A helical minibinder against a DUF2288 domain-containing protein

A surface that mixes aromatic rings, very small residues and charged side chains poses several chemical problems at once. A partner has to cover the nonpolar parts, fit against exposed backbone and compensate any polar group that it takes out of water. The site in this case, on a DUF2288 domain-containing protein from Pseudomonadota, was such a surface. All structures and binding outcomes described here were predictions, with no experimental measurement behind them.

Target sequence: MTNDDKKTNDIDALRANINNEAAQINWKELERLFAGGWLIYVSSDKNLLDVAIAFTLDNKAEVSQWLTSGEVTKVSVEQAKQWHEQNTVFWSTVVKPWVLIQPLKDSNEDTEQNKSIH

Starting binder sequence: QSIVDTLYEMMYYFVYIFTSLIEYVEDDEAGGLSSEEKERIIETLEERREILAEIFMYLIEIFEELEQ

Co-folded model of the target and the binder:
């Protein structure tokens, strides 16, 4: 078994562990973490587990690329206010000290005041 | 406007202020701080932001119970 095969098996095990610890959580339960500065937003176009693996392995090249593209960002106050109003639900996973969050795909529709239903 | 809504607005405002201060200190143009001094100040600001968040969330929980 080569070193490359061992790394692939280790990554698969890490991915499974992260997947088992992922949870659905609403914004109300994330408020404290947001206010403390611990939340990382992950775009719906990314695989949350792949991002969590890159953070765990300290893959600076991938993380830097995603920060530049906006696919991974710290949560802004404007985002927090929007999610507070909607009580948006997220997939979440912990990569200490961070908590990575990704809106659920069906709940990630753009919600403008003009498009709100009663 | 409820007290709970007001507390959330205040918390978001303080989070904005602390985050802006942290970004200001991270900027090399912040006025001659060493890397070690910047790190200490940022860590302090981050700790104070977290403490403030705990206080606001505690107050929010109290007033949410009163609104029940």
């Amino acid at each position: 078994m080569t070193n490359d095969d061992k790394k692939t098996n280790d990554i698969d095990a890490l991915r499974a562990n992260i997947n088992n610890e992922a949870a659905q959580i609403n914004w109300k339960e994330l408020e404290r973490l947001f206010a403390g500065g611990w939340l990382i937003y992950v775009s719906s176009d990314k695989n949350l587990l792949d991002v969590a693996i890159a953070f765990t392995l300290d893959n600076k090249a991938e993380v830097s690329q995603w920060l530049t593209s906006g696919e991974v960002t710290k949560v802004s106050v404007e985002q927090a206010k929007q999610w507070h109003e909607q009580n948006t639900v997220f997939w979440s996973t912990v990569v200490k000290p961070w908590v990575l969050i990704q809106p659920l795909k069906d709940s990630n529709e753009d919600t403008e005041q003009n498009k709100s239903i009663h | 406007q409820s007290i709970v809504d007001t507390l959330y607005e205040m918390m978001y405002y303080f989070v904005y202020i602390f985050t802006s201060l942290i970004e200001y200190v991270e900027d090399d143009e912040a006025g001659g701080l060493s890397s070690e001094e910047k790190e200490r100040i940022i860590e302090t600001l981050e700790e104070r932001r977290e403490i403030l968040a705990e206080i606001f969330m505690y107050l929010i929980e109290i007033f949410e119970e009163l609104e029940q």

The binder presented two helices. From the first, Tyr8, Met11, Tyr12 and Val15 lay against a target patch that included Glu31, Phe34, Ala35 and His84. From the second, Ala53 and Met57 packed on the target, Arg49 hydrogen-bonded to its backbone, and Glu54, Glu61 and Glu64 paired with its basic residues. Each candidate was made by mutating the best binder so far, called the reference, and was compared with it.

The first candidate had asparagine in place of Tyr12, threonine in place of Val15, valine in place of Glu54 and lysine in place of Glu61. Its predicted grip on the target loosened greatly, and no reliable complex emerged. Tyr12 had hydrogen-bonded to the target's Trp27 and Glu31 and packed broadly around Phe34, which Val15 also touched. Both glutamates had paired with the target's Arg32. Lost packing and a reversed charge were plausible causes, but could not be separated.

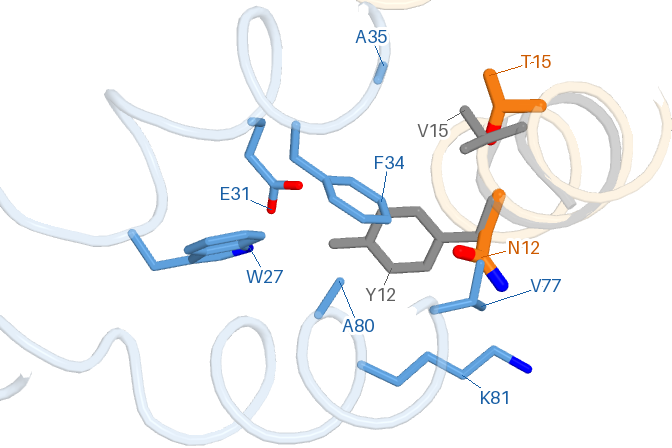
Asn12 and Thr15 laid onto the reference pose near the target's Trp27, Glu31, Phe34 and Ala35, with old side chains gray, new ones orange and target residues blue. Each close-up shows one of several predicted models, with close polar atoms joined by dashes; the text goes by what most predictions agree on, which may be fewer bonds.

With isoleucine in place of Ala53, the next candidate showed much poorer predicted binding and could not be placed with confidence. The alanine's methyl group, on the second helix, had rested on the target's Ala35. A branched side chain probably did not fit that close approach in the starting arrangement.

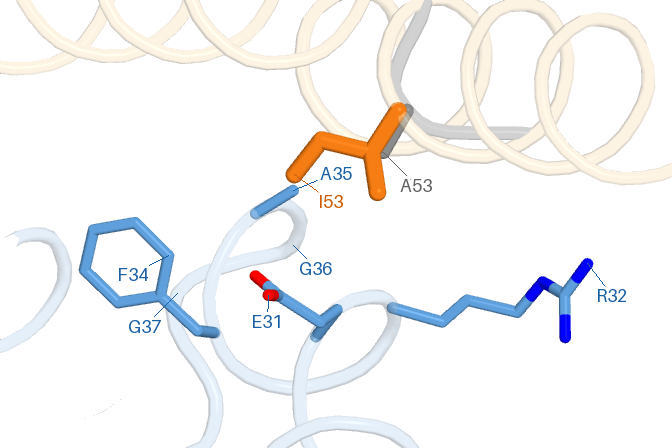
Isoleucine in place of Ala53, laid onto the reference pose near the target's Ala35 and Gly36.

Alanine in place of Val15, with leucine in place of Met57, entered as a large predicted regression, with no dependable pose. Val15 had covered the target's Phe34 and Ala35, while Met57 had lain along Glu31 and Arg32. Leucine is shorter and less adaptable than methionine and may have fitted badly, although the pair did not reveal which mutation was responsible.

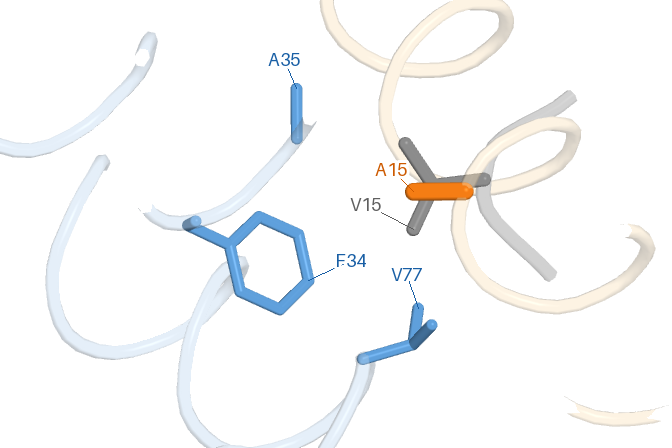
Alanine in place of Val15, with the target's Phe34, Ala35 and Val77.

As for serine in place of Glu64, predicted binding suffered. The glutamate, near the end of the second helix, had formed a salt bridge with the target's Lys28, whereas the short, neutral serine made no lasting contact. The binder's Tyr12 also lost its packing on the target's Glu31.

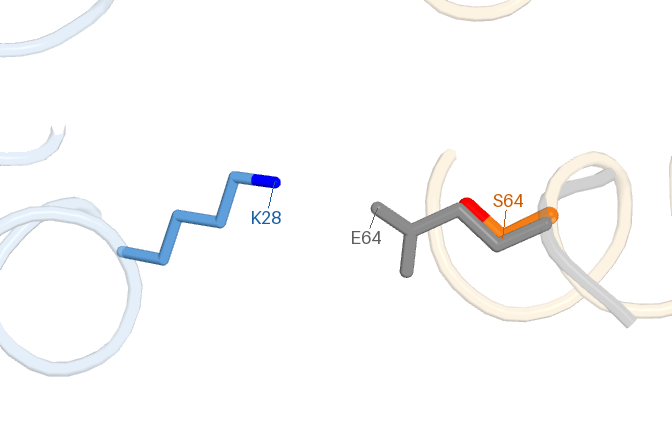
Serine in place of Glu64, with the target's Lys28.

Another candidate combined glutamine in place of each of Met11, Glu50 and Tyr58 with methionine in place of Ala53. Its modelled grip loosened severely, leaving its position uncertain. Met11 and Ala53 had both packed on the target's Ala35, while Glu50 and Tyr58 had only grazed Trp38 and Arg32, respectively. Added polarity and bulk around Ala35 were the likelier faults, though neither was isolated.

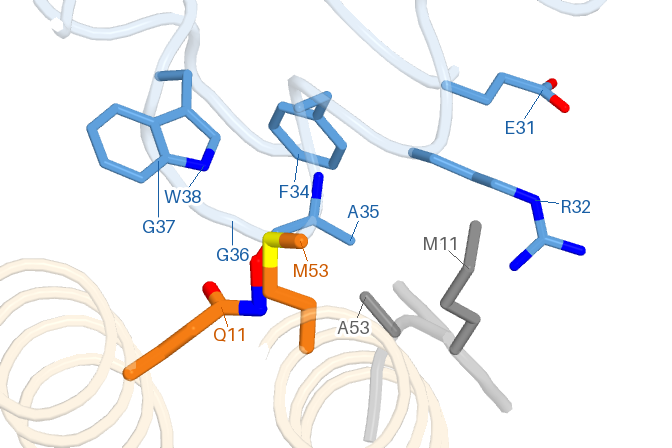
Met53 and Gln11 near the target's Phe34, Ala35 and Gly36.

The candidate with glutamine in place of Glu64 showed poorer computed binding. Glutamine kept the length of glutamate without its charge and only brushed the target's Lys28, and Tyr12 again lost its packing on the target's Glu31. Together with the serine result, this suggested that the charge was useful in the starting design.

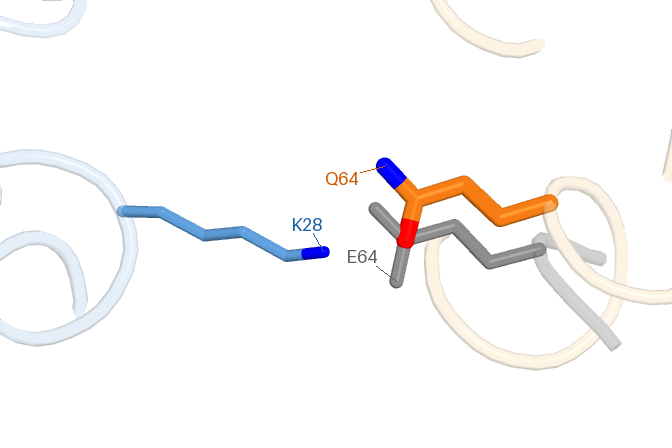
Glutamine in place of Glu64, with the target's Lys28.

Lysine in place of both Tyr8 and Glu50, phenylalanine in place of Tyr12 and alanine in place of Arg49 together entered as a steep predicted regression. No trustworthy pose was found. The mutations removed the ring that had packed on the target's Glu31 and His84, the hydroxyl that had bonded to Trp27 and Glu31, and the arginine that had reached the Gly36 backbone. They also put a positive charge near the target's Trp38. Any of these might have mattered.

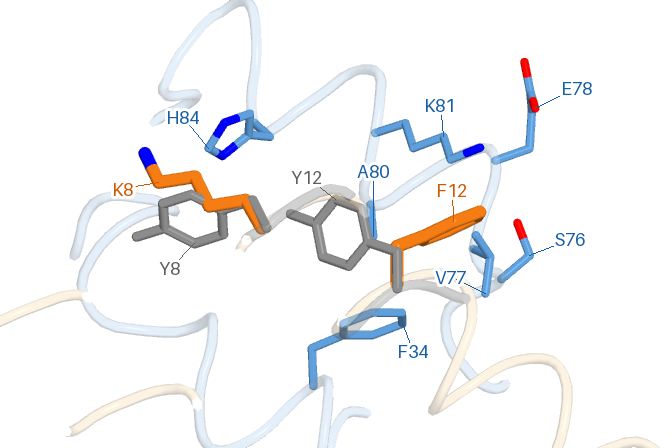
Phe12 and Lys8 laid onto the reference pose near the target's Phe34, Val77, Lys81 and His84.

In the matter of alanine in place of Glu50, predicted binding improved, and this candidate became the reference. The glutamate had skimmed the target's Trp38, and the alanine lightly touched Gly36. Removing a carboxylate with no charged partner from the edge of the interface may have lowered the cost of shedding water. Tyr12 lost its packing on the target's Glu31 here too, so that contact was a poor guide to outcome.

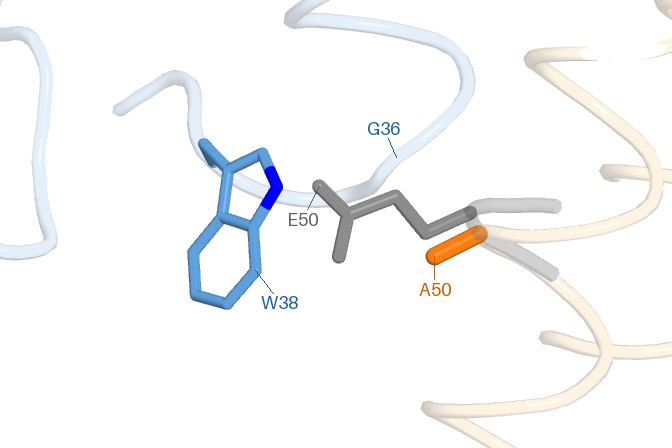
Alanine in place of Glu50, with the target's Gly36 and Trp38.

With alanine in place of Val15 and glycine in place of Ala53, the predicted grip tightened, and both mutations were carried forward. Ala15 kept the contact with the target's Phe34 but left Ala35, and Gly53 only skimmed Ala35 and Gly36. The smaller residues may have let the helices settle differently: Met11 gained packing on the target's Phe34, Tyr12 moved from His84 to Val77, and Tyr8 took over from Tyr12 in hydrogen-bonding to Glu31. The Glu64 salt bridge disappeared, so it was evidently dispensable in this arrangement. Ala15 had earlier accompanied a regression, which pointed to Leu57 or to context as the trouble there.

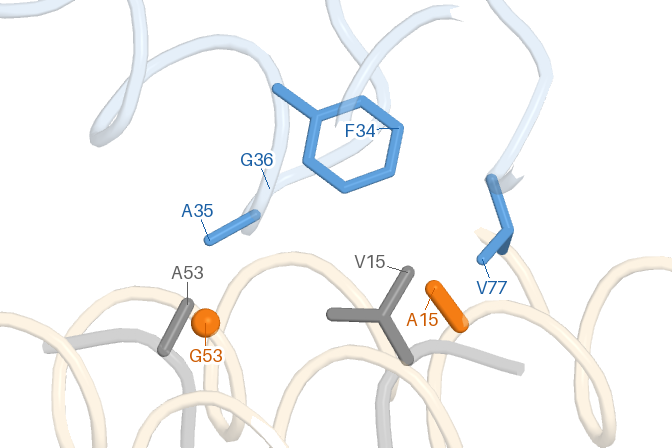
Ala15 and Gly53 with the target's Phe34, Ala35, Gly36 and Val77.

The candidate with tyrosine in place of Glu9 showed far poorer predicted binding. Neither residue at this first-helix position held a steady contact with the target, so direct contacts did not explain the result. Nearby, however, Met11 left the target's Phe34, and Tyr12 left Val77 and hydrogen-bonded to Glu31 and His84, undoing much of the preceding rearrangement.

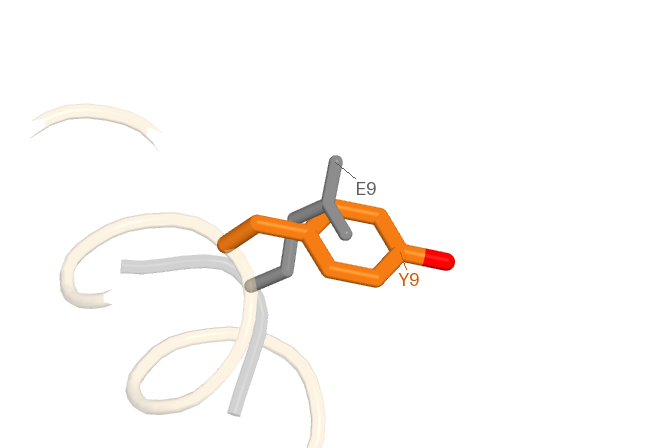
Tyrosine in place of Glu9, with no target residue close enough to be drawn.

Arginine in place of both Tyr8 and Glu46, asparagine in place of Thr19 and aspartate in place of Glu23 entered as a predicted improvement, and the set became the reference. Arg8 turned a hydrogen bond with the target's Glu31 into a salt bridge and still packed on His84. Positions 19 and 23 had made no steady contact, but Asn19 now packed on the target's Lys74 and bonded to the Val75 backbone, while Asp23 paired with Lys74. Arg46 gave up the glutamate's bridge to that lysine and lay against the target's Trp98, as the flat guanidinium group often does with aromatic rings. The unchanged Glu9 also gained a salt bridge to the target's Lys81. No single mutation could be credited.

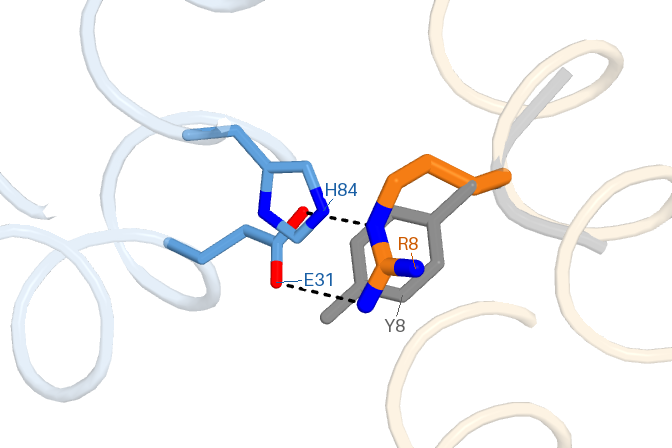
Arginine in place of Tyr8, with the target's Glu31 and His84.

As to tyrosine in place of Glu9 together with isoleucine in place of Gly53, predicted binding suffered. Tyr9 exchanged the salt bridge for packing on the target's Lys81 and His84 and a hydrogen bond to Glu85, and Ile53 packed on Ala35. The binder shifted, however, drawing Met11 off the target's Phe34 and Ala35 and Tyr12 off Val77. The new contacts apparently did not repay these losses.

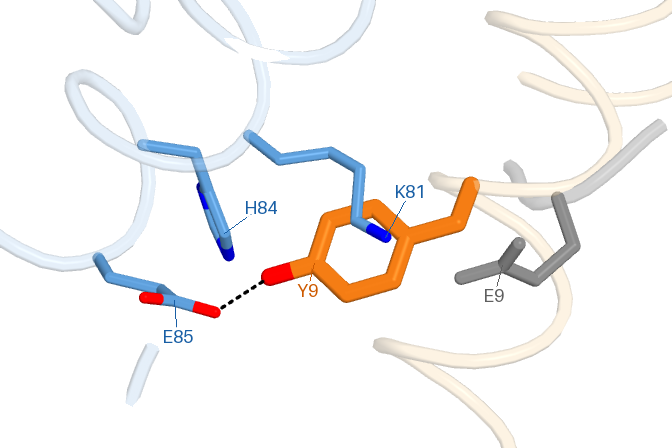
Tyrosine in place of Glu9, with the target's Lys81, His84 and Glu85.

With aspartate in place of Glu54, the modelled grip neither tightened nor loosened appreciably, and the reference stood. The glutamate had by now only slight contact with the target's Arg32, and the aspartate formed a salt bridge to it. Such a pair may gain little over the hydration it replaces, particularly as the binder's Glu61 already engaged that arginine.

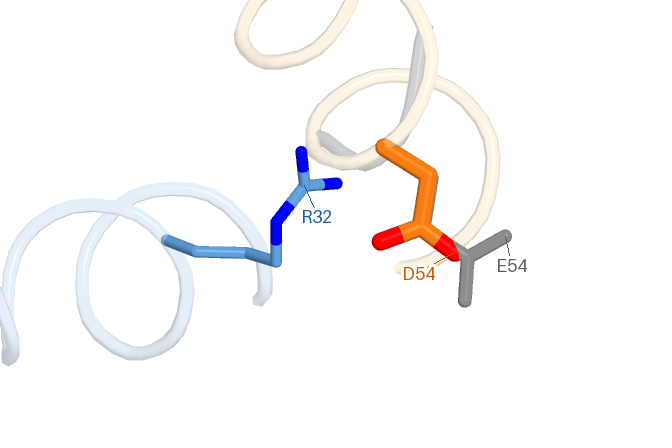
Aspartate in place of Glu54, with the target's Arg32.

A candidate with tyrosine in place of Glu9 and asparagine in place of Ser20 showed much poorer computed binding. Position 20 made no steady contact either way, and Tyr9 merely packed on the target's Lys81 where the glutamate had paired with it. Met11 lost the target's Phe34, Asn19 lost its backbone bond, and Tyr12 turned from Val77 toward Trp27 and Glu31.

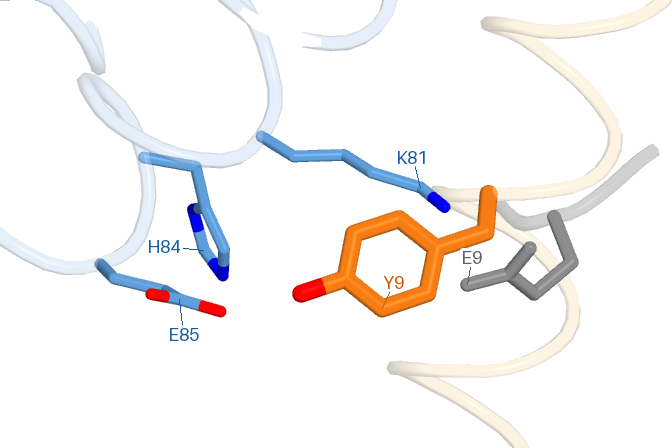
Tyrosine in place of Glu9, with the target's Lys81, His84 and Glu85.

Tyrosine in place of Glu9, alone on this reference, entered as a large predicted regression. Packing again replaced the salt bridge to the target's Lys81, and the binder lost its contacts from Met11 to Phe34, Asn19 to Val75 and Ala50 to Trp38. Asn20 was therefore not needed for the previous decline. Since tyrosine had also been harmful before the bridge existed, it probably disturbed the seating of the helix as well. The milder decline with Ile53 showed that isoleucine there was not harmful in every setting.

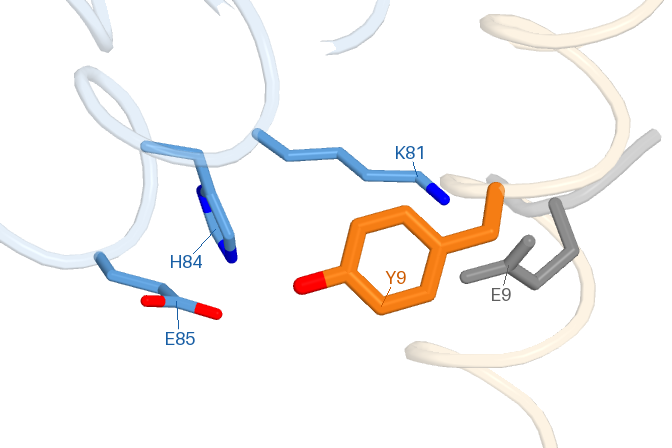
Tyrosine alone in place of Glu9, with the target's Lys81, His84 and Glu85.

On the matter of tyrosine in place of Glu9 with aspartate in place of Glu54, predicted binding suffered badly. Asp54 bridged to the target's Arg32, and Tyr9 reached Lys81, His84 and Glu85. Yet the binder moved, Met11 came off the target's Glu31 and Phe34, and Tyr12 came off Val77. Added polar contacts again seemed a poor exchange for central packing.

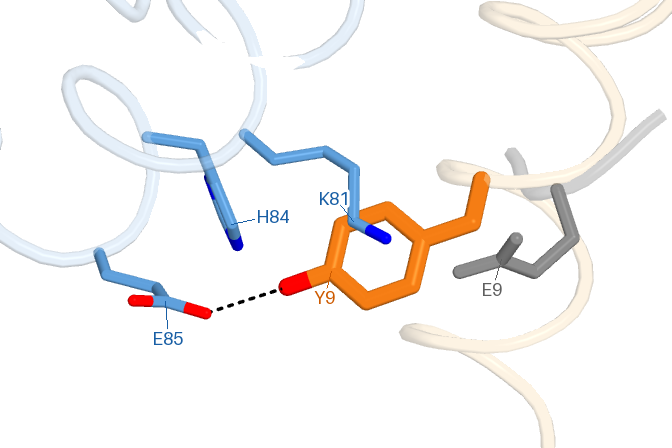
Tyr9 in the candidate also carrying Asp54, with the target's Lys81, His84 and Glu85.

With glutamine in place of Arg49, the predicted grip loosened. From the second helix, the arginine had hydrogen-bonded to the backbone of the target's Phe34 and Ala35 and lain over Gly36 and Gly37. Glutamine retained only the Ala35 bond and the Gly36 contact, and Met11, Asn19 and Arg46 each lost a contact too. Carbonyl groups exposed at the end of a helix suit a long, positively charged hydrogen-bond donor, which probably explained the preference.

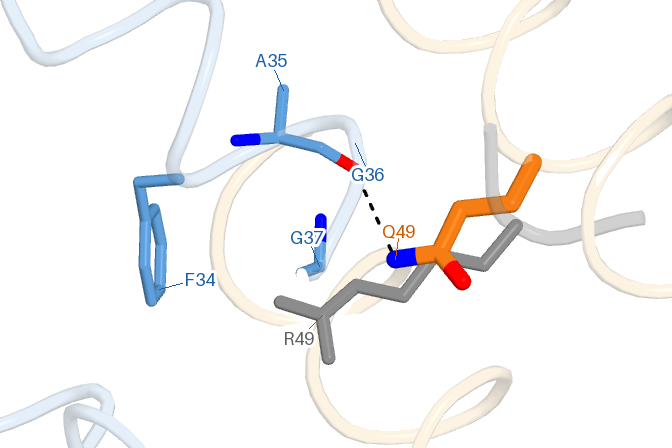
Glutamine in place of Arg49, with the target's Phe34, Ala35, Gly36 and Gly37.

The candidate with alanine in place of Val4, methionine in place of Leu21, isoleucine in place of Thr44 and asparagine in place of Gln68 showed essentially unchanged predicted binding and was not kept. Three of these positions lay in the helices and one at the chain's end, and none held a steady target contact before or after.

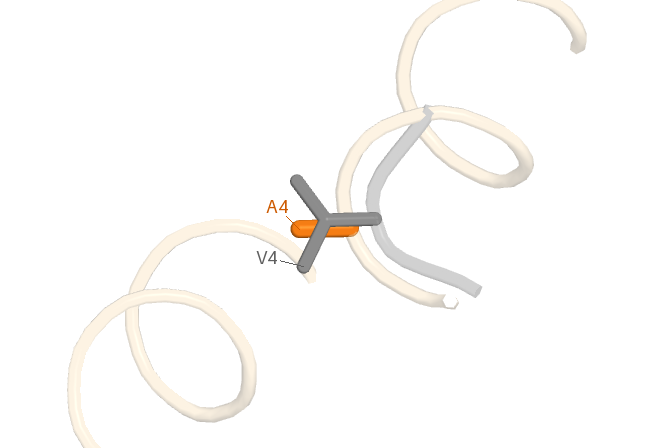
Alanine in place of Val4, with no target residue near enough to be drawn.

Alanine in place of Met11, arginine in place of Tyr12, asparagine in place of Arg46 and glutamine in place of Glu54 entered as a severe predicted regression, without a credible pose. Met11 and Tyr12 had both covered the target's Phe34, Arg46 had rested on Trp98, and Glu54 had grazed Arg32. Stripping nonpolar surface from the center and placing a positive charge near the target's Lys81 were likely causes, though not tested separately.

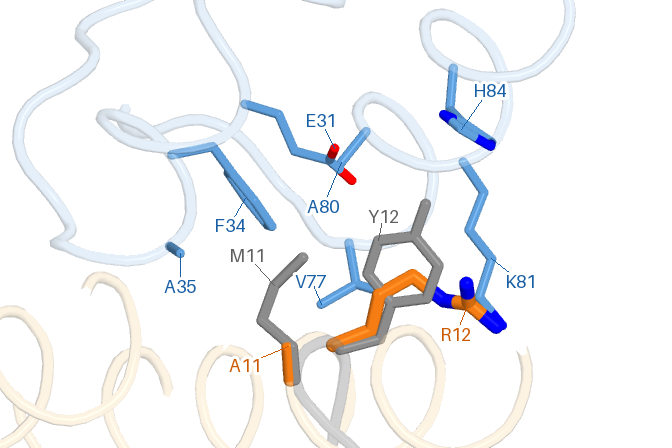
Arg12 and Ala11 laid onto the reference pose near the target's Glu31, Phe34, Val77 and Lys81.

The best design overall was thus the reference carrying Arg8, Ala15, Asn19, Asp23, Arg46, Ala50 and Gly53. It was predicted to bind far better than the starting design, with a confidently modelled interface.

Final binder sequence: QSIVDTLREMMYYFAYIFNSLIDYVEDDEAGGLSSEEKERIIETLRERRAILGEIFMYLIEIFEELEQ

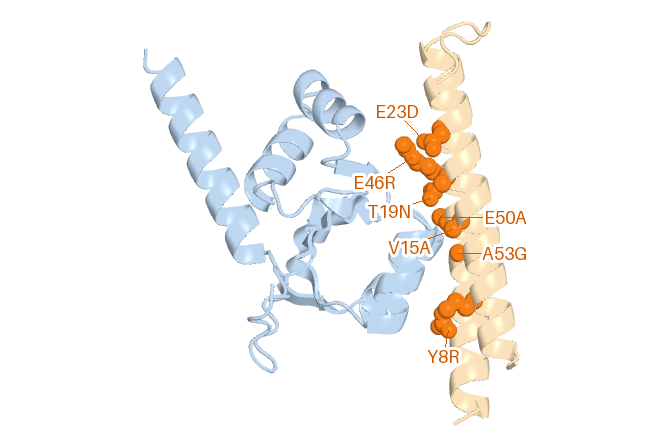
The final complex, with the target pale blue, the binder pale orange and the side chains that differ from the start as orange spheres.

The predictions favored a nonpolar center, with the binder's Met11, Tyr12 and Ala15 gathered on the target's Phe34, Tyr12 extending to Val77, and Met57 lying along Glu31, Arg32 and Ala35. They favored small side chains at binder positions 15, 50 and 53, and arginine at 49 for the backbone at the end of the target's helix. Around this center, the preferred design matched charges: Arg8 to the target's Glu31, Glu9 to Lys81, Asp23 to Lys74 and Glu61 to Arg32. Asn19 supplied a backbone hydrogen bond and Arg46 covered the target's Trp98, although these two, like Arg8 and Asp23, were supported only as a group.

The predictions disfavored tyrosine at position 9, a shorter neutral residue at 49 and, in the starting arrangement, bulk at 53 or loss of the charge at 64. Every candidate that replaced Met11 or Tyr12 fared much worse, though always with other mutations present. Above all, they favored keeping Met11 on the target's Phe34 and Tyr12 on Val77 over adding contacts at the rim.